Side-chain swaps in a minibinder against a YlbF family regulator

The target was the YlbF family regulator from Bellilinea caldifistulae.

Target sequence: MDNPILQNDTPQTNVNFLSEALQNLIDHLTHSEAFIRFRNAEQALMNDSTALDLLNQLARLQQTLKTQQRNNQPTEETLGHLRQLQLQVAEHPLIQDYEYSRETYIALIRQVNQQISQLIRLDFAALTRR

Starting binder sequence: MTYEEKLEILEELVEEMGGGEEDFMEKFEEYAEKYKDPKKQNLAISIAISILKKFKEKGLPYDAESVLDLIEYFVEEELKNQ

Folding the sequences together gives this model.
Amino acid sequence: MDNPILQNDTPQTNVNFLSEALQNLIDHLTHSEAFIRFRNAEQALMNDSTALDLLNQLARLQQTLKTQQRNNQPTEETLGHLRQLQLQVAEHPLIQDYEYSRETYIALIRQVNQQISQLIRLDFAALTRR
Amino acid sequence: MTYEEKLEILEELVEEMGGGEEDFMEKFEEYAEKYKDPKKQNLAISIAISILKKFKEKGLPYDAESVLDLIEYFVEEELKNQ
Repeated sequence: MDNPILQNDTPQTNVNFLSEALQNLIDHLTHSEAFIRFRNAEQALMNDSTALDLLNQLARLQQTLKTQQRNNQPTEETLGHLRQLQLQVAEHPLIQDYEYSRETYIALIRQVNQQISQLIRLDFAALTRR
Repeated sequence: MTYEEKLEILEELVEEMGGGEEDFMEKFEEYAEKYKDPKKQNLAISIAISILKKFKEKGLPYDAESVLDLIEYFVEEELKNQ
């Protein structure tokens, strides 16, 4: 008598459907070409000490700027250094590839969100005739 | 667990994921406040935590707007089934 224990109409069954749908989405995102390209670009970036040094300097300058703003201190010199460093970062090929692949992946999520909303509503509309 | 305790968990998740979504917590709280119902707010933050944990586990990048849209869709679908 296994079927009575596995009730599909309970609120817990509805939560399980939502969890399965989320897991299915996550699986498709992680196997997508856009994510794989992003992951490869991320790995290449993380293995390049010059690129990492530029990004670490950028992070430190951004933190310095944040502290100066919080303490009402002058920011002009820090902003000048930040702009120079941002130009170096913008020219680095591995950083460019990382940023491009990240934006491409985020565009995929936005497209998926738009289509999932339409598909989920159509599916549940058919189910509400029960 | 209270909504405020879950909010601390969500904030830690966002911080651990690189802090790149600097306005996510503000936008999420604005979204959750629209419900006015503590049960719905508690559901929304539980779904947000579940989604972001899965993103973190898989190293999936995100931006605040796209993940909030995803959270909203899962919250609204769950509310339709109650």

Nothing was measured in a laboratory; every structure and effect was a computed prediction.

Step 1 swapped binder residues K to T at position 54, D to Y at position 63, Y to L at position 73 and N to T at position 81. On the target, these positions had touched L22, Q23 and I26; I106 and R110; S117; and N14, respectively. Predicted affinity was far lower. No reliable complex emerged, perhaps partly because tyrosine could not replace the salt bridge to target R110.

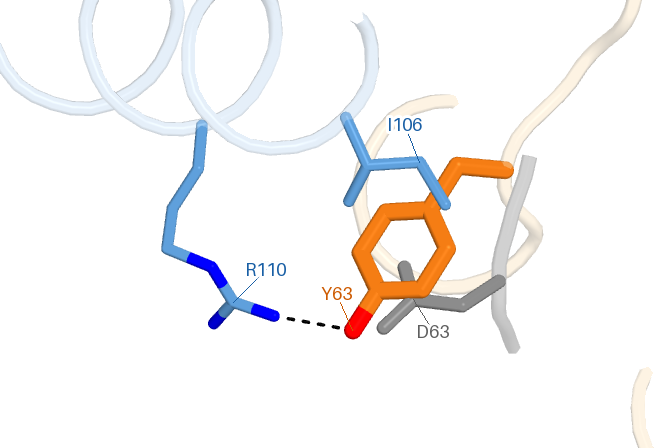
D to Y at position 63 near I106 and R110, with the old side chain gray, the new orange and target residues blue. Dashes in these pictures mark polar contacts in a single prediction; the text follows the consensus of the predictions, so the two can differ.

Step 2 swapped K to L at position 58, L to Y at position 60, S to T at position 66 and Y to S at position 73. Binder K58 and L60 had shared target I26 and T30, with L60 also reaching L29, F35 and Y105; the others had met target I109, N113 and S117. A large predicted loss followed. The binder's placement became uncertain; tyrosine may have crowded the leucine's pocket.

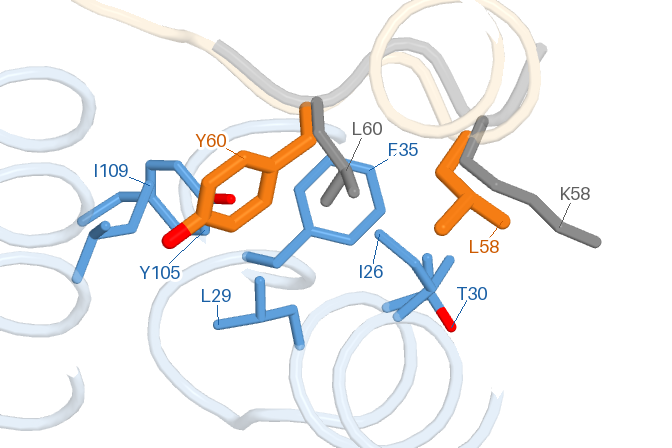
L to Y at position 60 and K to L at position 58, overlaid on the parent's pose, near target I26, T30 and Y105.

Step 3 swapped E to D at position 21, I to V at position 51, K to A at position 54 and L to E at position 70. Binder E21 had paired with target R102, and the rest had covered target L22, Q23, L25 and I26. The variant was predicted to bind far more weakly. Its contacts were unresolved, but burying a charge against target L25 was plausibly costly.

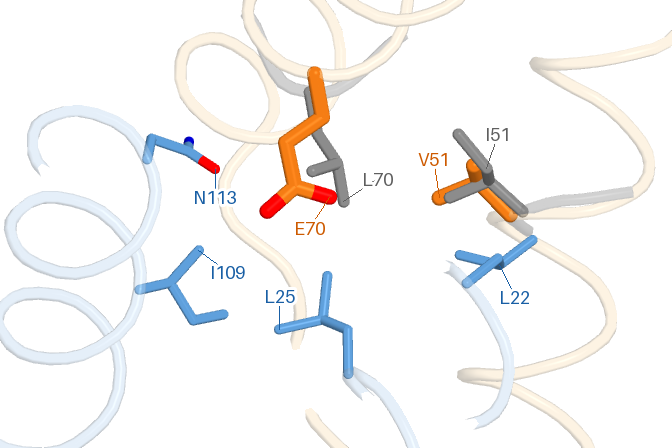
L to E at position 70 and I to V at position 51, overlaid on the parent's pose, near target L22 and L25.

Step 4 swapped I to V at position 47, G to P at position 59 and L to I at position 60. Binder I47 had lacked a steady partner, while G59 had grazed target F35 and F38 beside the pocket holding binder L60. The predicted loss was large. No dependable arrangement remained; proline or the beta-branched isoleucine may have distorted the loop.

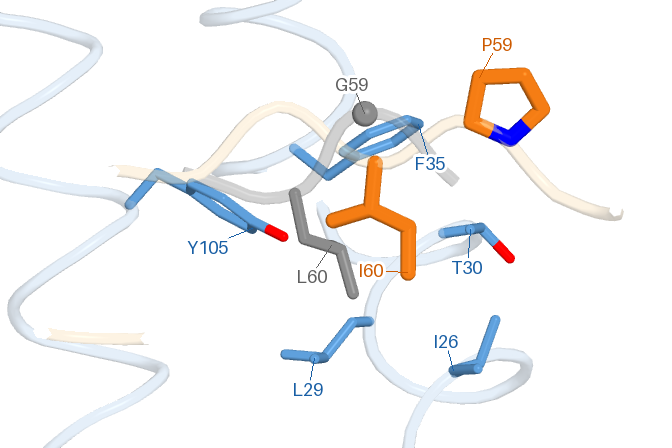
L to I at position 60 and G to P at position 59 near target L29, F35 and Y105.

Step 5 swapped F to W at position 55, D to S at position 63 and E to D at position 78. These had rested, respectively, against target I26 and I109; I106 and R110; and L18. Predicted affinity fell sharply. Without a credible complex, tryptophan's bulk and the missing charge at 63 were only candidate causes.

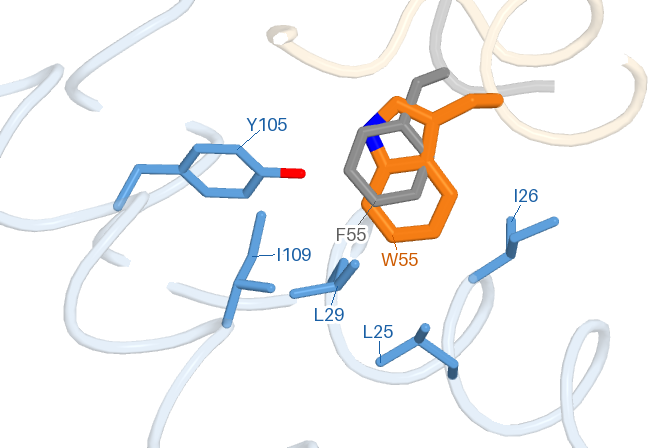
F to W at position 55 near target I26, L29 and I109.

Step 6 swapped K to R at position 54, Y to F at position 73 and E to L at position 77. Binder K54 had touched target L22, Q23 and I26, while Y73 had met target S117 and E77 target I120. Predicted affinity was higher, and this variant became the parent. Binder R54 stayed against target L22 and I26, F73 lay on target I116 and I120, and L77 reached target F17. Binder F55 and F74 also gained target L29 and L25, respectively. Better matching of nonpolar surfaces probably helped, though no swap was isolated.

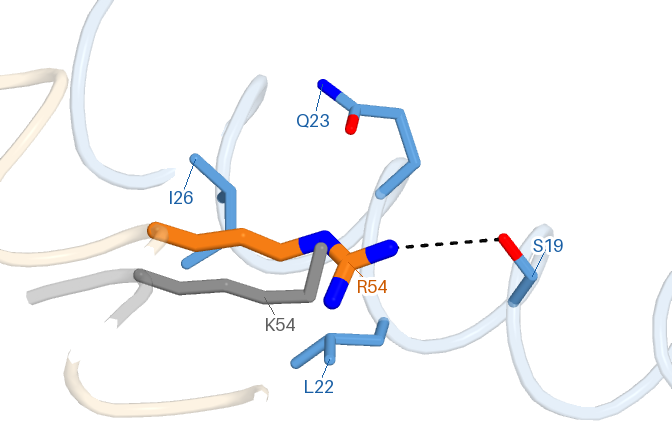
K to R at position 54 near target L22, Q23 and I26.

Step 7 swapped I to E at position 9, K to R at position 53, P to K at position 61 and L to E at position 70. The first two had lacked steady partners; P61 had nestled against target F35, F38 and Y105, and L70 against target L25 and N113. The result was a large predicted loss. The binder could not be placed reliably, possibly because charges now faced largely nonpolar patches.

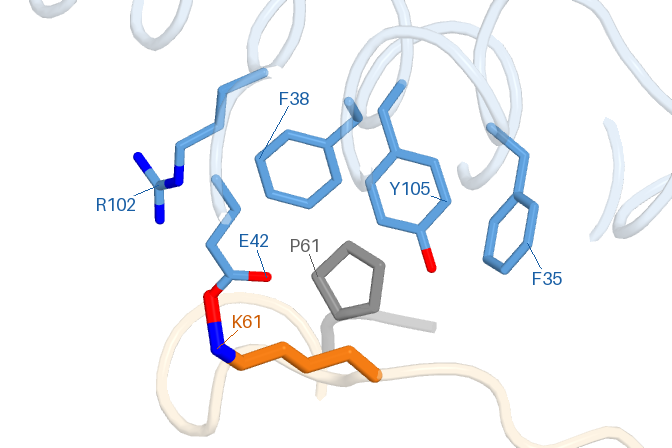
P to K at position 61 near target F35, F38 and Y105.

Step 8 swapped I to M at position 9, L to F at position 60, F to Y at position 74 and N to W at position 81. The substantial contacts had come from L60, in its pocket, and F74, against target L18, A21, L22 and L25. Binding was predicted to be much weaker. No clear interface remained; a large ring at 60 or a buried hydroxyl at 74 could have interfered.

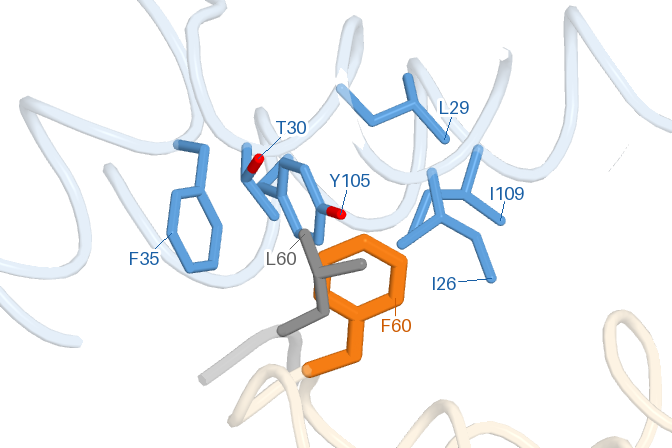
L to F at position 60 near target L29, F35 and Y105.

Step 9 swapped K to F at position 58, P to V at position 61 and F to L at position 74. These had touched target T30, the aromatic cluster around target F38, and the leucines around target L22, respectively. Predicted affinity dropped steeply. The complex was ill defined, perhaps for want of proline's rigidity or the broad ring at 74.

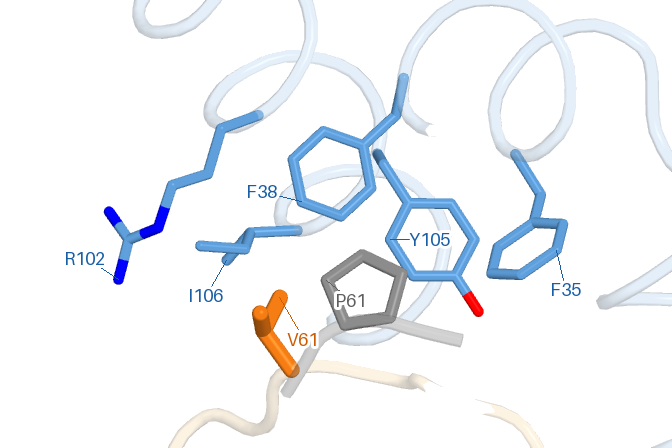
P to V at position 61 near target F35, F38 and Y105.

Step 10 swapped K to L at position 53, K to Q at position 58 and D to V at position 63. Binder K53 had made no lasting contact, K58 had touched target T30, and D63 had paired with target R110. The variant was predicted to bind much more weakly. Its placement was unreliable, as in both earlier removals of D63, suggesting that the salt bridge mattered.

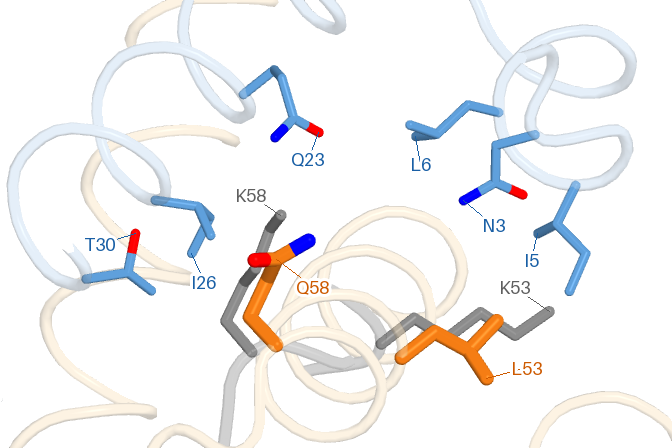
K to Q at position 58 and K to L at position 53 near target Q23, I26 and T30.

Step 11 swapped K to E at position 58, L to H at position 60 and S to P at position 66. Binder K58 had touched target T30, L60 had filled the adjoining pocket, and S66 had met target I109 and N113. A predicted gain made this variant the parent. Binder H60 kept most pocket contacts and added hydrogen bonds to target T30 and Y105. Binder E58 hydrogen-bonded to target T30 and, through backbone, R39, while P66 added target R110. Salt bridges also joined binder R54 to target D27 and binder D63 to target R102. Histidine plausibly suited the pocket's hydroxyl groups, although the swaps shared the credit.

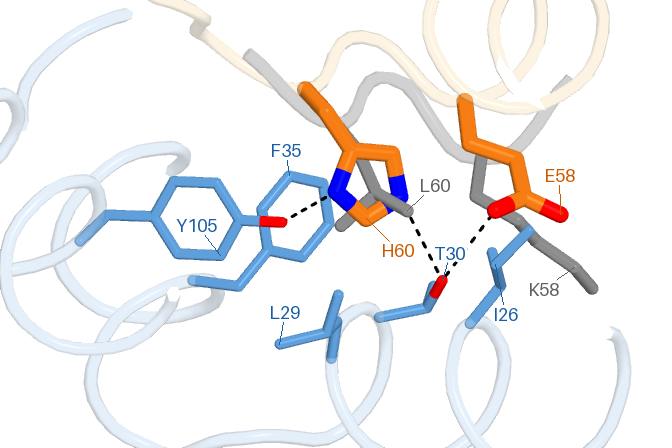
L to H at position 60 and K to E at position 58 near target T30, F35 and Y105.

Step 12 swapped R to L at position 54, E to K at position 58 and L to E at position 77. Binder R54 had engaged target Q23, I26 and D27, and E58 target T30 and R39; L77 no longer had a steady partner. Predicted affinity was much lower. No trustworthy complex formed, possibly reflecting the lost pairing with target D27 and a positive charge near target R39.

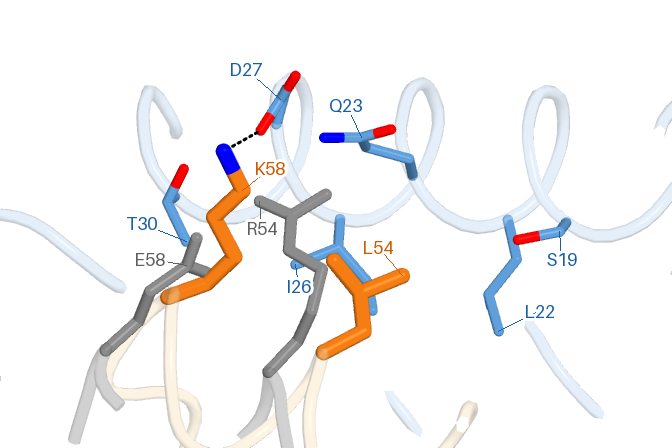
E to K at position 58 and R to L at position 54 near target Q23, D27 and T30.

Step 13 swapped E to D at position 58, F to L at position 74 and E to Q at position 78. Binder E58 had bonded to target T30 and R39, F74 had covered target A21, L22 and L25, and E78 had brushed target V15 and L18. A large predicted loss resulted. Binder D58 kept only the bond to target T30, Q78 rested on target L18, and L74 merely grazed target L18 and L22. Leucine was probably too small for that patch, though the shorter acid may have contributed.

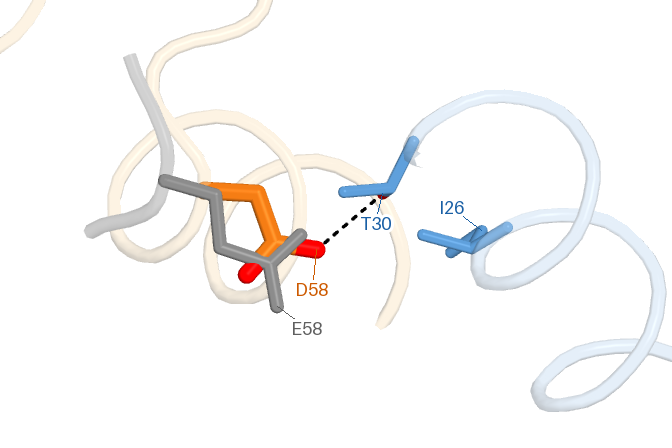
E to D at position 58 near target I26 and T30.

Step 14 swapped P to K at position 38, E to K at position 58, H to I at position 60 and L to E at position 77. Only E58 and H60 had held steady contacts, including hydrogen bonds to target T30, R39 and Y105. Much weaker binding was predicted. The interface was unresolved; losing those bonds offered one explanation.

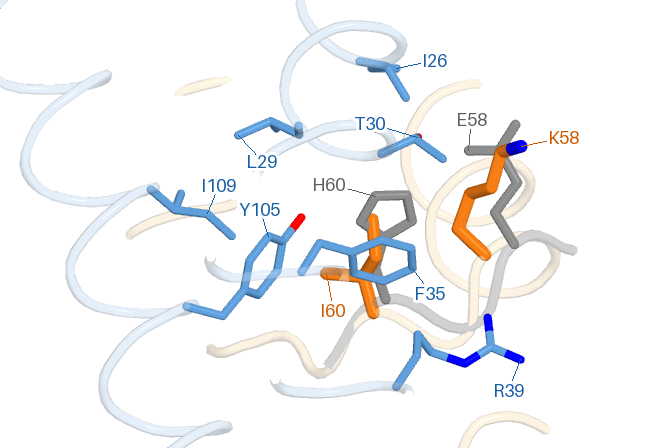
H to I at position 60 and E to K at position 58, overlaid on the parent's pose, near target T30, R39 and Y105.

Step 15 swapped R to L at position 54, H to L at position 60 and N to K at position 81. Binder R54 had bonded to target Q23 and D27, and H60 to target T30 and Y105; N81 had skimmed target N14. Predicted affinity was lower. Binder L54 lay against target L22 and I26, L60 filled the pocket, and K81 brushed target F17, but binder E58 lost its hydrogen bonds. Nonpolar contact apparently could not fully replace the polar network.

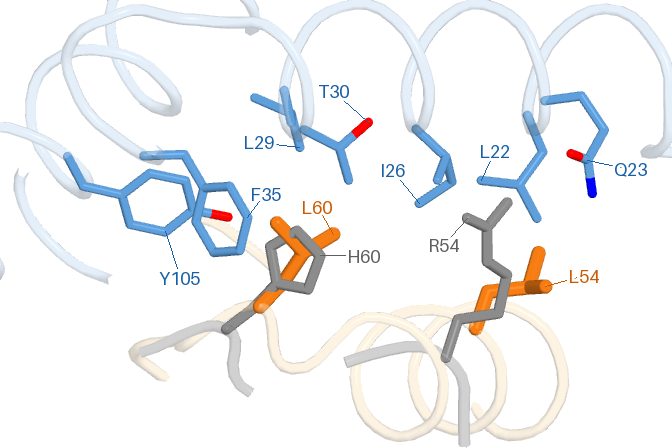
H to L at position 60 and R to L at position 54 near target I26, T30 and Y105.

Step 16 swapped H to L at position 60, F to Y at position 73 and F to L at position 74. Binder H60 had occupied the pocket, F73 had lined target N113, I116, S117 and I120, and F74 had covered target A21, L22 and L25. The predicted loss was severe. No convincing complex remained. Because binder L60 had allowed one in step 15, the helix swaps seemed the likelier cause.

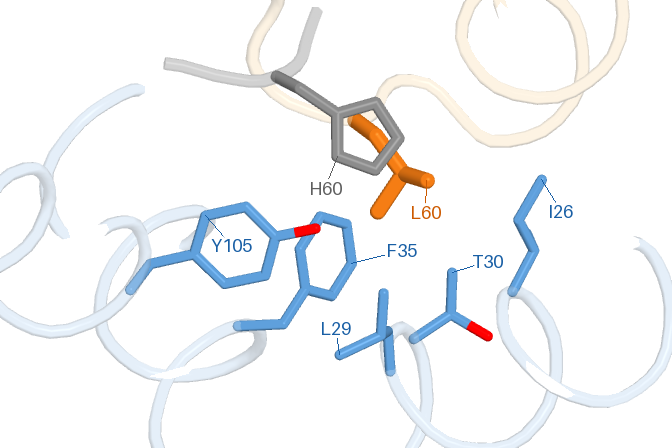
H to L at position 60 near target T30, F35 and Y105.

Step 17 swapped I to L at position 47, S to M at position 50, I to V at position 51 and E to G at position 78. Binder I47 had grazed target L22, I51 had leaned on it, S50 had hydrogen-bonded to target Q23, and E78 had brushed target V15 and L18. The variant was predicted to bind more tightly and was kept. Binder L47 reached target L6, L18 and L22, and M50 spanned target N3, L6, S19, L22 and Q23. Binder V51 retained target L22, while G78 made little contact. Wider nonpolar coverage toward the target's N-terminus probably helped, though individual effects were not separated.

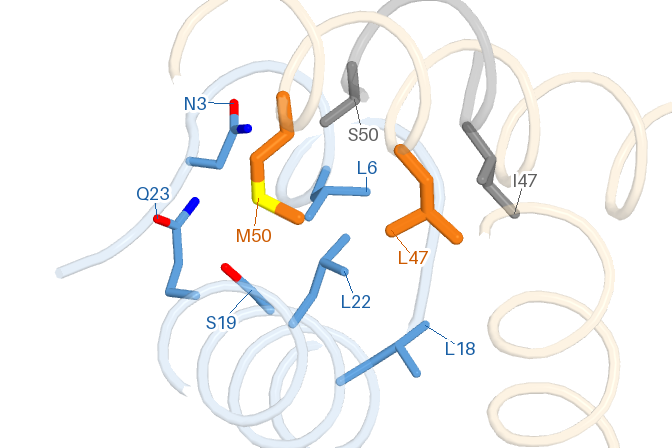
S to M at position 50 and I to L at position 47 near target L6, L18 and L22.

The best design combined the swaps of steps 6, 11 and 17, and its predicted affinity was far higher than the starting binder's.

Final binder sequence: MTYEEKLEILEELVEEMGGGEEDFMEKFEEYAEKYKDPKKQNLAISLAIMVLKRFKEEGHPYDAEPVLDLIEFFVELGLKNQ

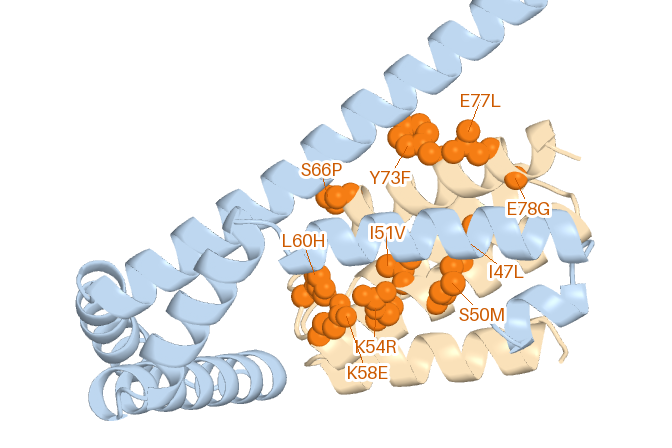
The final complex, with the target pale blue, the binder pale orange and side chains that differ from the start as orange spheres.

Overall, the predictions favored a broad nonpolar face: binder L47, M50, V51, F55, L70 and F74 over target L6, L18, L22, L25 and I26, and binder F73 against target I116 and I120. They also favored proline at 61, against the target's aromatic cluster, and at 66. The preferred polar partners were arginine at 54 for target D27, glutamate at 58 for target T30, histidine at 60 for target T30 and Y105, and aspartate at 63 for target R102 and R110. With the caveat that swaps always came in groups, the predictions argued against a charge at 61 or 70, large aromatic or beta-branched residues at 60, removing the acid at 63, and replacing phenylalanine at 74 with leucine or tyrosine.